# Tuning an antibody Fv against a Sphingomonas rhodanese-like protein

The starting design is an antibody Fv that lies along the N-terminal stretch of its target, a rhodanese-like domain-containing protein from Sphingomonas sp. The structures here are computed, not measured, so read every effect on binding as a prediction.

Target: MPKPLLSLTPEAVEARLRQGHALLIDIREDDEFARRHIAGSVSCPLSRFSAAALPERPGIDVVFLCRSGMRTATNAARLAEPVAGQGYVLEGGLD

Starting design: VH: QVQLVESGGGSVQPGRSLRLSCEASGFTFSSSLMHWVRQPPGKGLEWVSSILGDDDNIAYADSVKGRFTISRDNARNSLYLQMNSLRLEDTAFYYCAKAGTRGGVIYQIPQYWGQGTLVTVSS VL: QSVLTQPPSASGTPGQRVTISCSGSSSNIGENGAYWYQQLPGTAPKLLIYRNNKRPSGVPDRFSGSRSGTSASLAISGLRSEDEADYYCAARDDSSDLGVVFGTGTKVTVL

Here is the predicted structure of the unmutated complex.
């Protein structure tokens, strides 16, 4: 059964980041990331997405983002599979 | 086309048990976030319990912890609430609800609701 | 043990604007936004507003929502007799990935 991702608002993500309890994973491609990205986010483009890029630390929530939320919505099962426990998506993406 | 139909309500004495069922159709049930929400007659809504996926992620309201058990049968597209040690204050309409989605992403808040089933606890 | 506080009632005459407040906290409305349900007598709740100010398809634009800090507001413009119902705000709470907190409810009466 494919694991779903849960949506988090930007405010909820910010709160978890302030507490050191979350990591943002930006699945946009390299040229998109280079032009503009959230400081502290980790680039892991969808074209080469792998489990090796994800943290194995308890208490750290993995939060995926793309530009608008569409790529995360359509690829949720693939993104969620390597996440230990519940994975998340930044609602609305970078926009 | 999301349809949710609750059943299993009835009248029981305090300390007894009831099991509620919710038959679901029109969506992929196995990956859904499902809720039980109750409403005492003439009063407000109260979240009771939720389950996400294949029973990996469950939460309960403090008022029902240890007495109520949420479960699902994905082969039958059915959600259940086992209510043990029932009390007068458990008297309510019980709604089955489904969270909204966009693709494989779940937006926690209930979007689709069943008609409700009445549970009356009285001596 | 989070509770969203609403006035118990509100009223207006046809055509008027009625507003309903919803008071929460940073861990619910502040960080997660507010949702609103309409419940007509004898029916299940219907989602009216999601994520503070957005309307699902089929909800008239005379219903609008807003959020300021940890509080939210629902406005009904051009009040009609069919708007007579109970209204509940709701939010997710950061203390639970799955849980929902509801408001105390407001009965809107059309005079």
């Amino acid at each position: 059964m494919p694991k779903p991702l849960l949506s988090l608002t930007p405010e909820a993500v910010e709160a978890r980041l302030r507490q050191g309890h979350a990591l943002l994973i930006d699945i946009r491609e390299d040229d998109e990331f280079a032009r503009r990205h959230i400081a502290g986010s980790v680039s892991c483009p969808l074209s080469r997405f792998s489990a090796a890029a994800l943290p194995e630390r308890p208490g750290i929530d993995v939060v995926f983002l793309c530009r608008s939320g569409m790529r995360t919505a359509t690829n949720a099962a693939r993104l969620a599979e390597p996440v230990a426990g519940q994975g998340y998506v930044l609602e609305g993406g970078l926009d | 086309q999301v349809q949710l139909v609750e059943s299993g309500g009835g009248s029981v004495q305090p300390g007894r048990s009831l099991r509620l069922s919710c038959e679901a159709s029109g969506f992929t049930f196995s990956s859904s976030l499902m809720h039980w929400v109750r409403q005492p007659p003439g009063k407000g809504l109260e979240w009771v319990s939720s389950i996400l996926g294949d029973d990996d992620n469950i939460a309960y309201a403090d008022s029902v912890k240890g007495r109520f058990t949420i479960s699902r049968d994905n082969a039958r597209n059915s959600l259940y609430l086992q209510m043990n040690s029932l009390r007068l204050e458990d008297t309510a309409f019980y709604y089955c609800a489904k969270a909204g989605t966009r693709g494989g992403v779940i937006y926690q808040i209930p979007q689709y609701w069943g008609q409700g089933t009445l549970v009356t606890v009285s001596s | 043990q989070s509770v969203l506080t609403q006035p118990p009632s509100a009223s207006g005459t046809p055509g008027q604007r009625v507003t309903i407040s919803c008071s929460g906290s940073s861990s619910n409305i502040g960080e997660n936004g507010a949702y609103w349900y309409q419940q007509l007598p004898g029916t299940a709740p219907k989602l009216l507003i999601y994520r503070n100010n957005k309307r699902p398809s089929g909800v008239p634009d005379r219903f609008s929502g807003s959020r300021s800090g940890t509080s939210a507001s629902l406005a009904i413009s051009g009040l009609r007799s069919e708007d007579e119902a109970d209204y509940y705000c709701a939010a997710r709470d950061d203390s639970s990935d799955l849980g929902v907190v509801f408001g105390t409810g407001t009965k809107v009466t059309v005079l």

Numbering is sequential along each chain. Binder residues are marked VH or VL, and unmarked residues belong to the target.

CDR-H3 runs beside the target's first strand. VH I106 forms backbone hydrogen bonds with L5 and S7, and VH G104 does so with L5 and the helix residue A73. CDR-H1 and CDR-H2 rest against M1, P4 and L6. The light chain supplies salt bridges: VL R51 with E11 and E91, VL R67 with E11, and VL D97 with R16.

## Variant 1: VH G104S

VH G104, in CDR-H3, hydrogen-bonds backbone to backbone with L5 and A73. Would the binder bind better or worse after VH G104S?

Result: Worse, according to the prediction. Serine loses both bonds and only grazes P4, L5, A73 and A76. Having no side chain probably lets glycine fit closely between the N-terminal stretch and the helix. The starting design stays.

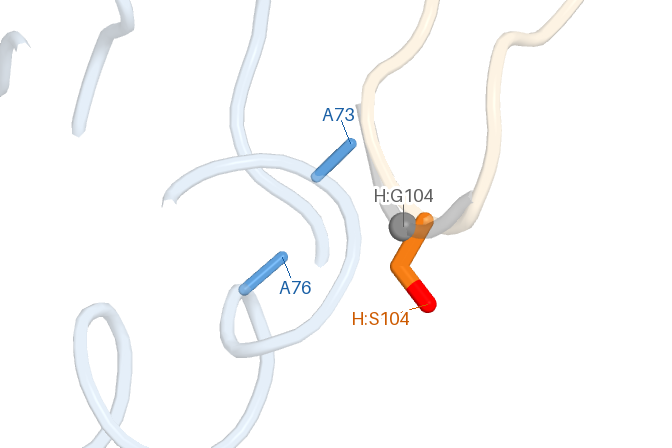
VH G104S near target A73 and A76, with the old side chain gray, the new one orange and target residues blue. Dashes in these pictures mark polar contacts in a single prediction; the description keeps to bonds found in a majority of the models.

## Variant 2: VH I106K

VH I106 packs against P4 and L6 while its backbone pairs with L5 and S7. Suppose VH I106K were introduced. What would happen to binding?

Result: It would probably weaken greatly, and the mutation is dropped. No reliable pose emerges. A long, charged lysine likely suits this nonpolar patch poorly, and it favors a strand conformation less than a beta-branched residue does.

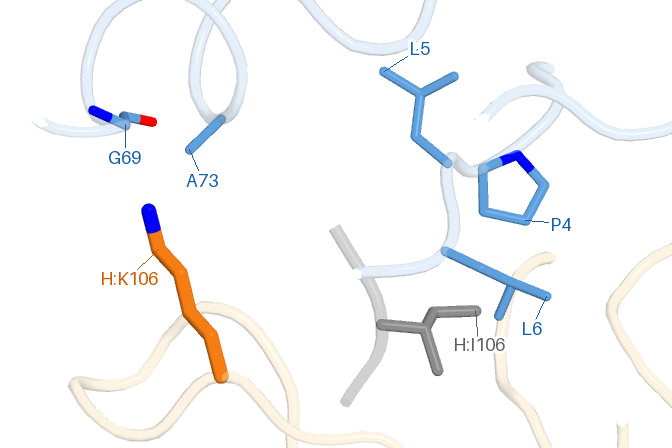
VH I106K laid onto the earlier design's pose, with target P4, L5, L6, G69 and A73.

## Variant 3: VH L52Q and VL G30N

VH L52, in CDR-H2, rests on P4 and L6, while VL G30, in CDR-L1, only brushes E11. How would binding shift if the binder took on VH L52Q and VL G30N?

Result: It would likely weaken sharply, so neither is kept. The complex cannot be placed with confidence. A polar amide may be a poor partner for P4 and L6, but the light-chain mutation could also be responsible.

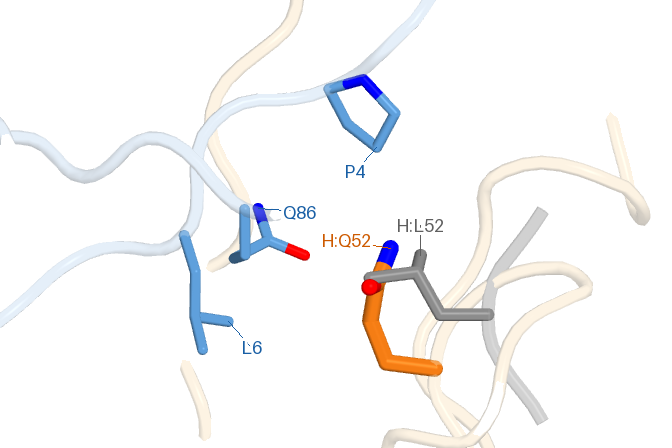
VH L52Q with target P4, L6 and Q86.

## Variant 4: VH S30L

VH S30, in CDR-H1, touches M1 at the target's tip. Would you keep the VH S30L variant or drop it?

Result: Either way; predicted binding hardly shifts. Leucine contacts the same methionine and nothing more. Chain ends are often mobile, which may be why a larger hydrophobic group earns little here. The starting design remains the best so far.

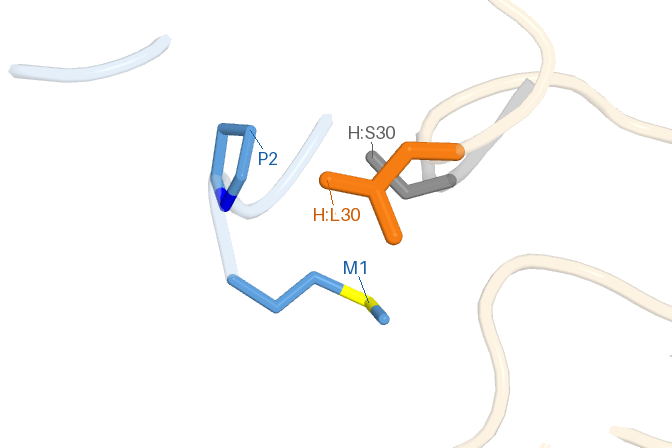
VH S30L beside target M1 and P2.

## Variant 5: VH S31T/T101S

VH S31, in CDR-H1, skims M1, P2 and P4, and VH T101, in CDR-H3, has no lasting target contact. What happens to affinity when VH S31T/T101S is introduced?

Result: Predicted affinity rises, and both mutations are carried forward. VH T31 packs against P2, while VH S101 stays out of contact. Threonine's extra methyl group plausibly suits the proline ring, though the paired change leaves the credit unassigned.

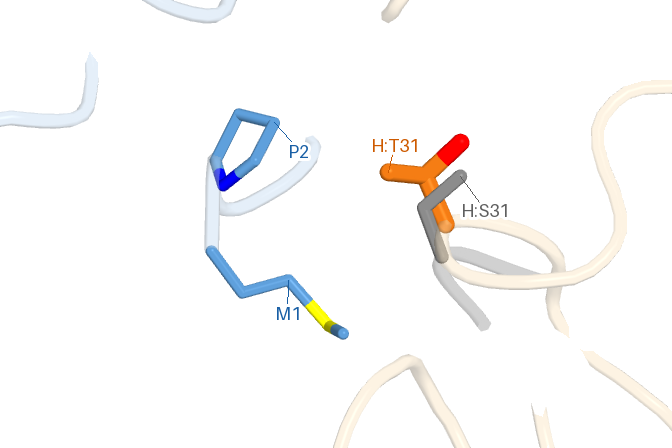
VH S31T beside target M1 and P2.

## Variant 6: VH I106V

VH I106 lies against P4 and L6 and bonds to the backbone of L5 and S7. How does VH I106V compare with the best design so far?

Result: It probably outperforms that design and takes its place. Valine keeps the backbone bonds and the L6 contact, although its packing with P4 goes, as does that of VH S30 with M1. Lost contacts do not explain a gain. Perhaps valine, still beta-branched and uncharged, fits the paired strands more easily.

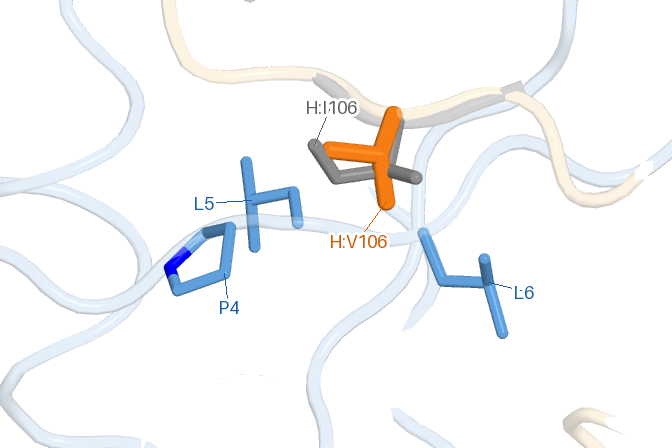
VH I106V with target P4, L5 and L6.

## Variant 7: VH V106T/Y107F

VH V106 pairs with the target strand and touches L6, and VH Y107 lies against S7 and E91. Would the binder bind better or worse after VH V106T/Y107F?

Result: Neither; it should be similar, and the pair is not adopted. Both new residues keep the old contacts, suggesting that a branched shape and an aromatic ring are what count. Elsewhere, VH V105 gains contact with L5, and VL R51 gains a salt bridge to E11 but stops packing against E91. VL D97 loses its bonds to R16 and Y88.

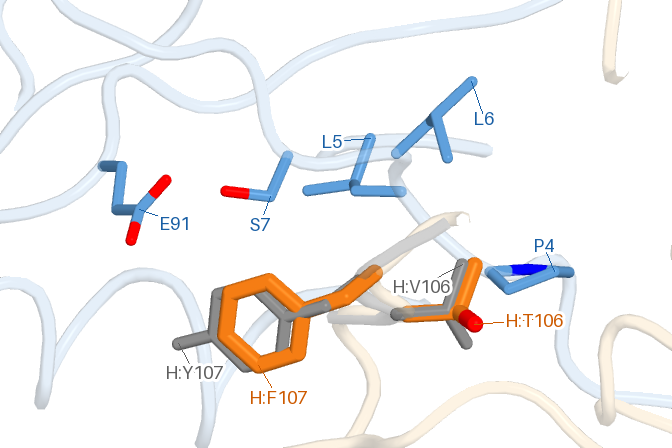
VH V106T/Y107F with target P4, L5, L6, S7 and E91.

## Variant 8: VH Q111K and VL D94S

Neither VH Q111, in CDR-H3, nor VL D94, in CDR-L3, touches the target consistently. Suppose VH Q111K and VL D94S were introduced. What would happen to binding?

Result: It would likely improve, and this becomes the best design so far. The new residues make no steady contact either, so the interface offers no direct explanation. Both make the binder more positive, which might help near E11 and E91, or they may alter loop shape.

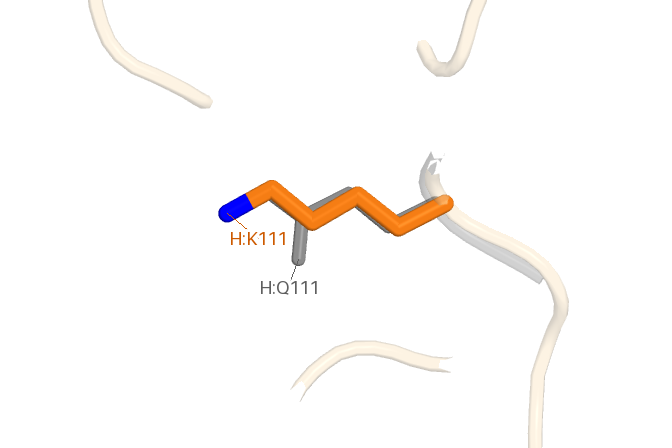
VH Q111K, with no target residue close enough to be drawn.

## Variant 9: VH V105Y and VL E31L

VH V105, in CDR-H3, nestles among S7, A73 and V89. VL E31, in CDR-L1, has a backbone hydrogen bond to T9. How would binding shift with VH V105Y and VL E31L?

Result: It would likely weaken a great deal, so both are discarded. Tyrosine keeps valine's partners and adds L5, and leucine keeps the T9 bond, so no lost contact accounts for the drop. The ring may crowd the space between strand and helix, or the missing glutamate may matter.

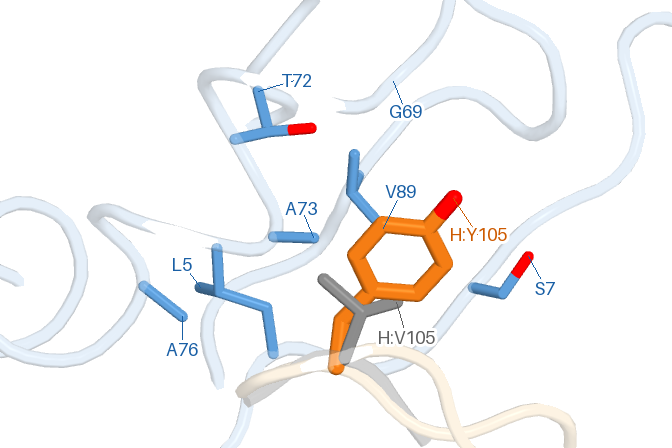
VH V105Y among target L5, S7, G69, T72, A73, A76 and V89.

## Variant 10: VH N57R/R102G

VH N57, in CDR-H2, hydrogen-bonds to Q86, and VH R102, in CDR-H3, lies across M70 and A73. Would you keep the VH N57R/R102G variant or drop it?

Result: Drop it; predicted binding suffers badly. VH R57 keeps the Q86 bond and adds packing there, but VH G102 scarcely reaches A73. VL D97 stops packing against L6 and Y88, while VL E31 picks up A15. Glycine may loosen CDR-H3, although this variant cannot separate the two mutations.

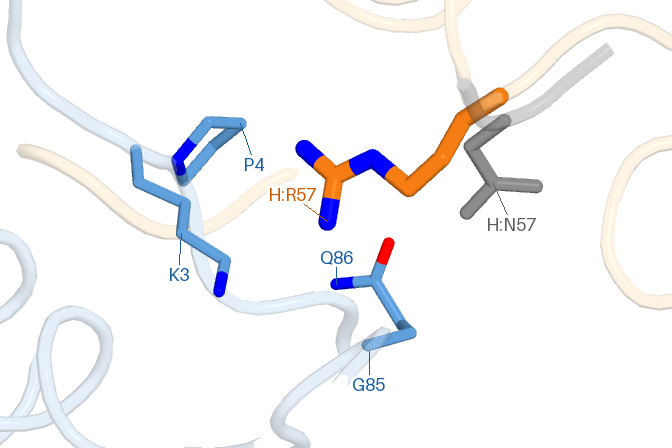
VH N57R with target K3, P4, G85 and Q86.

## Variant 11: VH L52E

VH L52 covers the nonpolar pair P4 and L6. What happens to affinity when VH L52E is introduced?

Result: Predicted affinity falls steeply, and leucine stays. The variant has no dependable pose. Burying a carboxylate against proline and leucine would cost it water without offering a partner charge. This lone mutation also makes glutamine a stronger suspect in variant 3.

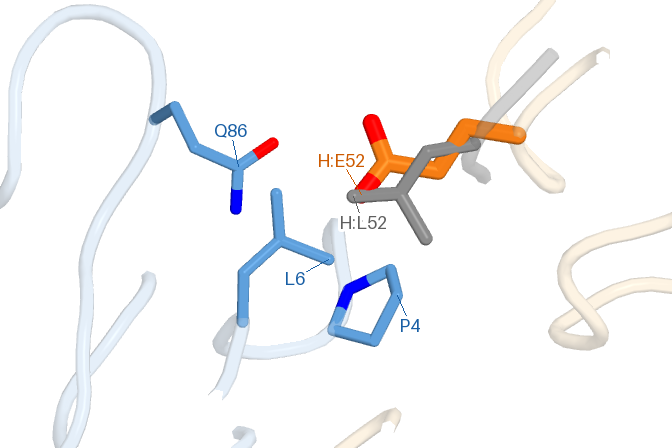
VH L52E with target P4, L6 and Q86.

## Variant 12: VH R102M/G104I

VH R102 contacts M70 and A73, and VH G104 bonds to the backbone of L5 and A73. How does VH R102M/G104I compare with the best design so far?

Result: It probably underperforms and is set aside. Methionine touches only A73. Isoleucine reaches P2, P4, A76 and A77 and keeps the L5 bond, but loses the A73 bond, and VH V105 comes away from S7. As with serine, a side chain at VH 104 may hold the backbone off the helix, though methionine could share the blame.

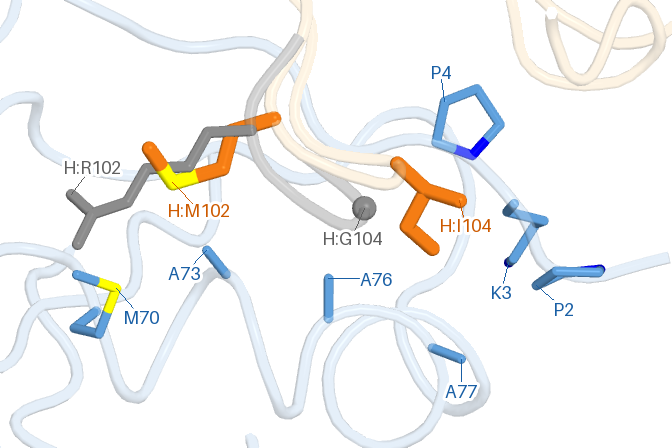
VH R102M/G104I with target P2, K3, P4, M70, A73, A76 and A77.

## Variant 13: VH R102T and VL D97Y

VH R102 rests on M70 and A73. VL D97, in CDR-L3, packs against L6 and Y88, forms a salt bridge with R16 and hydrogen-bonds to Y88. Would the binder bind better or worse after VH R102T and VL D97Y?

Result: Neither; it should be similar, so the best design so far stands. Threonine merely grazes A73, and tyrosine only brushes Q86 and Y88. Unless the mutations offset each other, the original contacts contribute less than their appearance suggests.

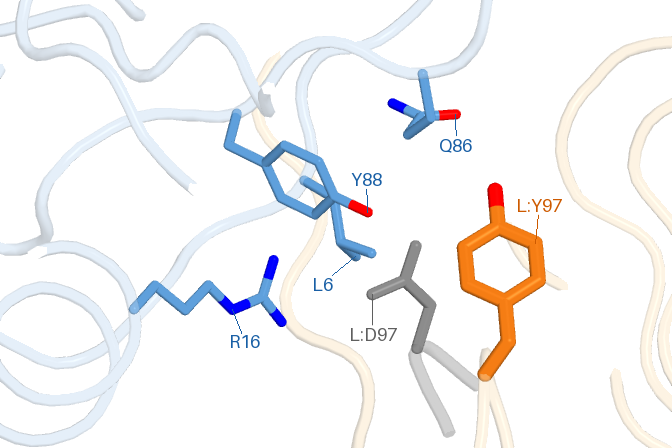
VL D97Y with target L6, R16, Q86 and Y88.

## Variant 14: VH L52V and VL D97H

VH L52 sits on P4 and L6, and VL D97 engages L6, R16 and Y88. Suppose VH L52V and VL D97H were introduced. What would happen to binding?

Result: Probably little change at all, and neither is retained. Valine lightly touches P4 and Q86, and histidine has no steady partner. VH V106 gains P4, while VH Y107 stops packing against E91. Staying nonpolar may matter more than size at VH 52, and the R16 salt bridge again looks dispensable.

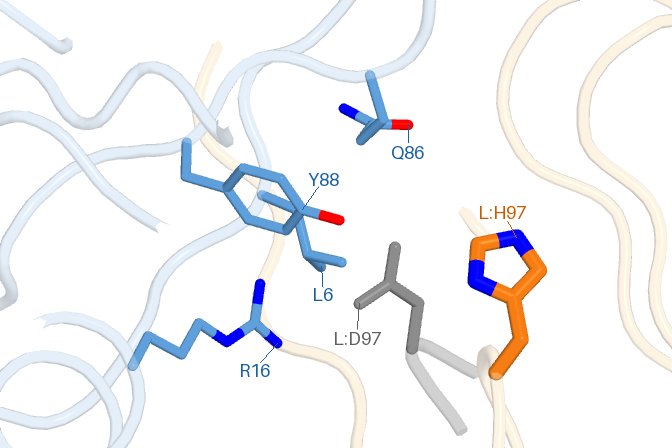
VL D97H with target L6, R16, Q86 and Y88.

## Variant 15: VH R102G

VH R102 lies along the helix at M70 and A73. How would binding shift if the binder took on VH R102G alone?

Result: It would likely weaken severely, so arginine stays. Glycine has only a faint contact with A73, and this mutation could by itself account for variant 10. Yet threonine made just as little contact in variant 13 without an overall penalty. Added flexibility in CDR-H3 is therefore a likelier cause than lost packing alone.

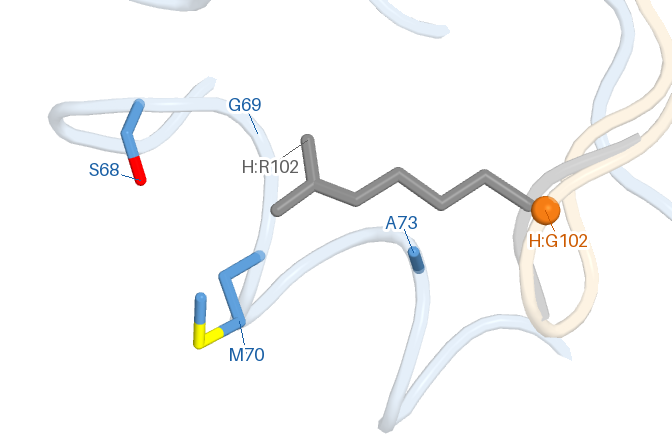
VH R102G near target S68, G69, M70 and A73.

## Variant 16: VH T31M

VH T31 packs against P2. Would you keep the VH T31M variant or drop it?

Result: Either way; binding is not expected to shift, and threonine remains. Methionine extends across P2, K3 and P4, and VH V106 also gains P4. The cost of ordering a flexible side chain against a chain end may cancel the extra contact.

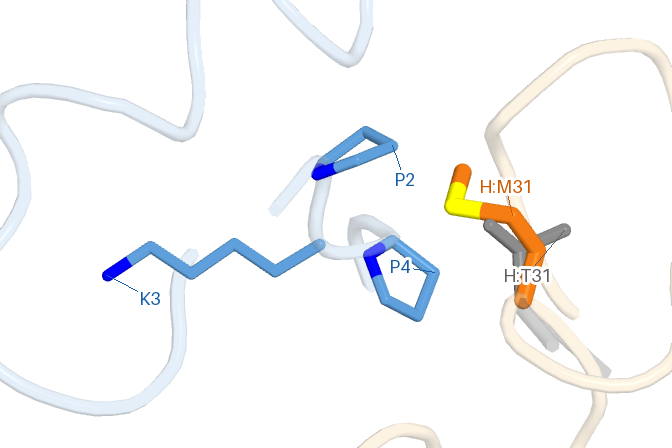
VH T31M with target P2, K3 and P4.

## Variant 17: VH L52H/G104L

VH L52 contacts P4 and L6, and VH G104 bonds to L5 and A73 through its backbone. What happens to affinity when VH L52H/G104L is introduced?

Result: Predicted affinity falls sharply, and the variant is rejected. No trustworthy pose is found. A polar ring at the nonpolar patch and bulk in place of glycine both echo earlier losses, so either or both could be the cause.

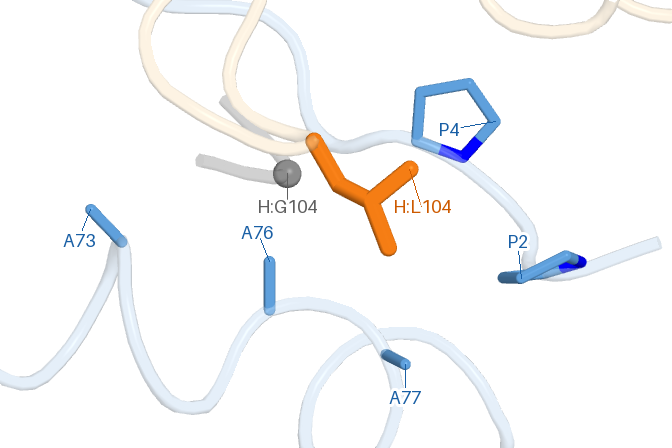
VH G104L with target P2, P4, A73, A76 and A77.

## What this target wants from a binder

The best design overall is variant 8, carrying VH S31T/T101S/I106V/Q111K and VL D94S. It is predicted to bind far better than the starting design, with moderate confidence in the modelled interface.

Final design: VH: QVQLVESGGGSVQPGRSLRLSCEASGFTFSTSLMHWVRQPPGKGLEWVSSILGDDDNIAYADSVKGRFTISRDNARNSLYLQMNSLRLEDTAFYYCAKAGSRGGVVYQIPKYWGQGTLVTVSS VL: QSVLTQPPSASGTPGQRVTISCSGSSSNIGENGAYWYQQLPGTAPKLLIYRNNKRPSGVPDRFSGSRSGTSASLAISGLRSEDEADYYCAARDSSSDLGVVFGTGTKVTVL

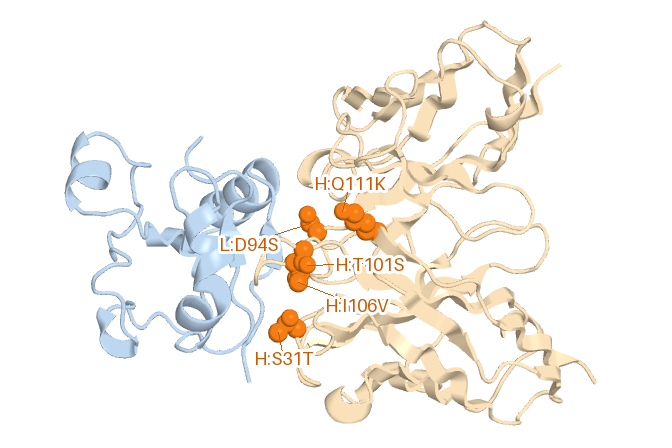
The whole final complex, with the target pale blue, the binder pale orange and side chains that differ from the start as orange spheres.

The predictions favor a CDR-H3 that pairs its backbone with L5 and S7. That means glycine at VH 104 and a small, uncharged, beta-branched residue at VH 106, where valine does better than isoleucine. The best design also keeps compact VH V105 between strand and helix and an aromatic ring at VH 107. Around this core, the predictions favor an aliphatic residue at VH 52 facing P4 and L6, with arginine retained at VH 102 and threonine at VH 31.

VL R51 and VL R67 pair with the target's glutamates, but neither was mutated, so their worth is untested. VL D97 appears replaceable, and larger side chains at VH 30 and VH 31 bring no predicted gain.

The predictions argue against lysine at VH 106, glycine at VH 102, glutamate at VH 52 and serine at VH 104. Less certainly, because they came with other mutations, they also disfavor other polar residues at VH 52 and bulky ones at VH 104 or VH 105.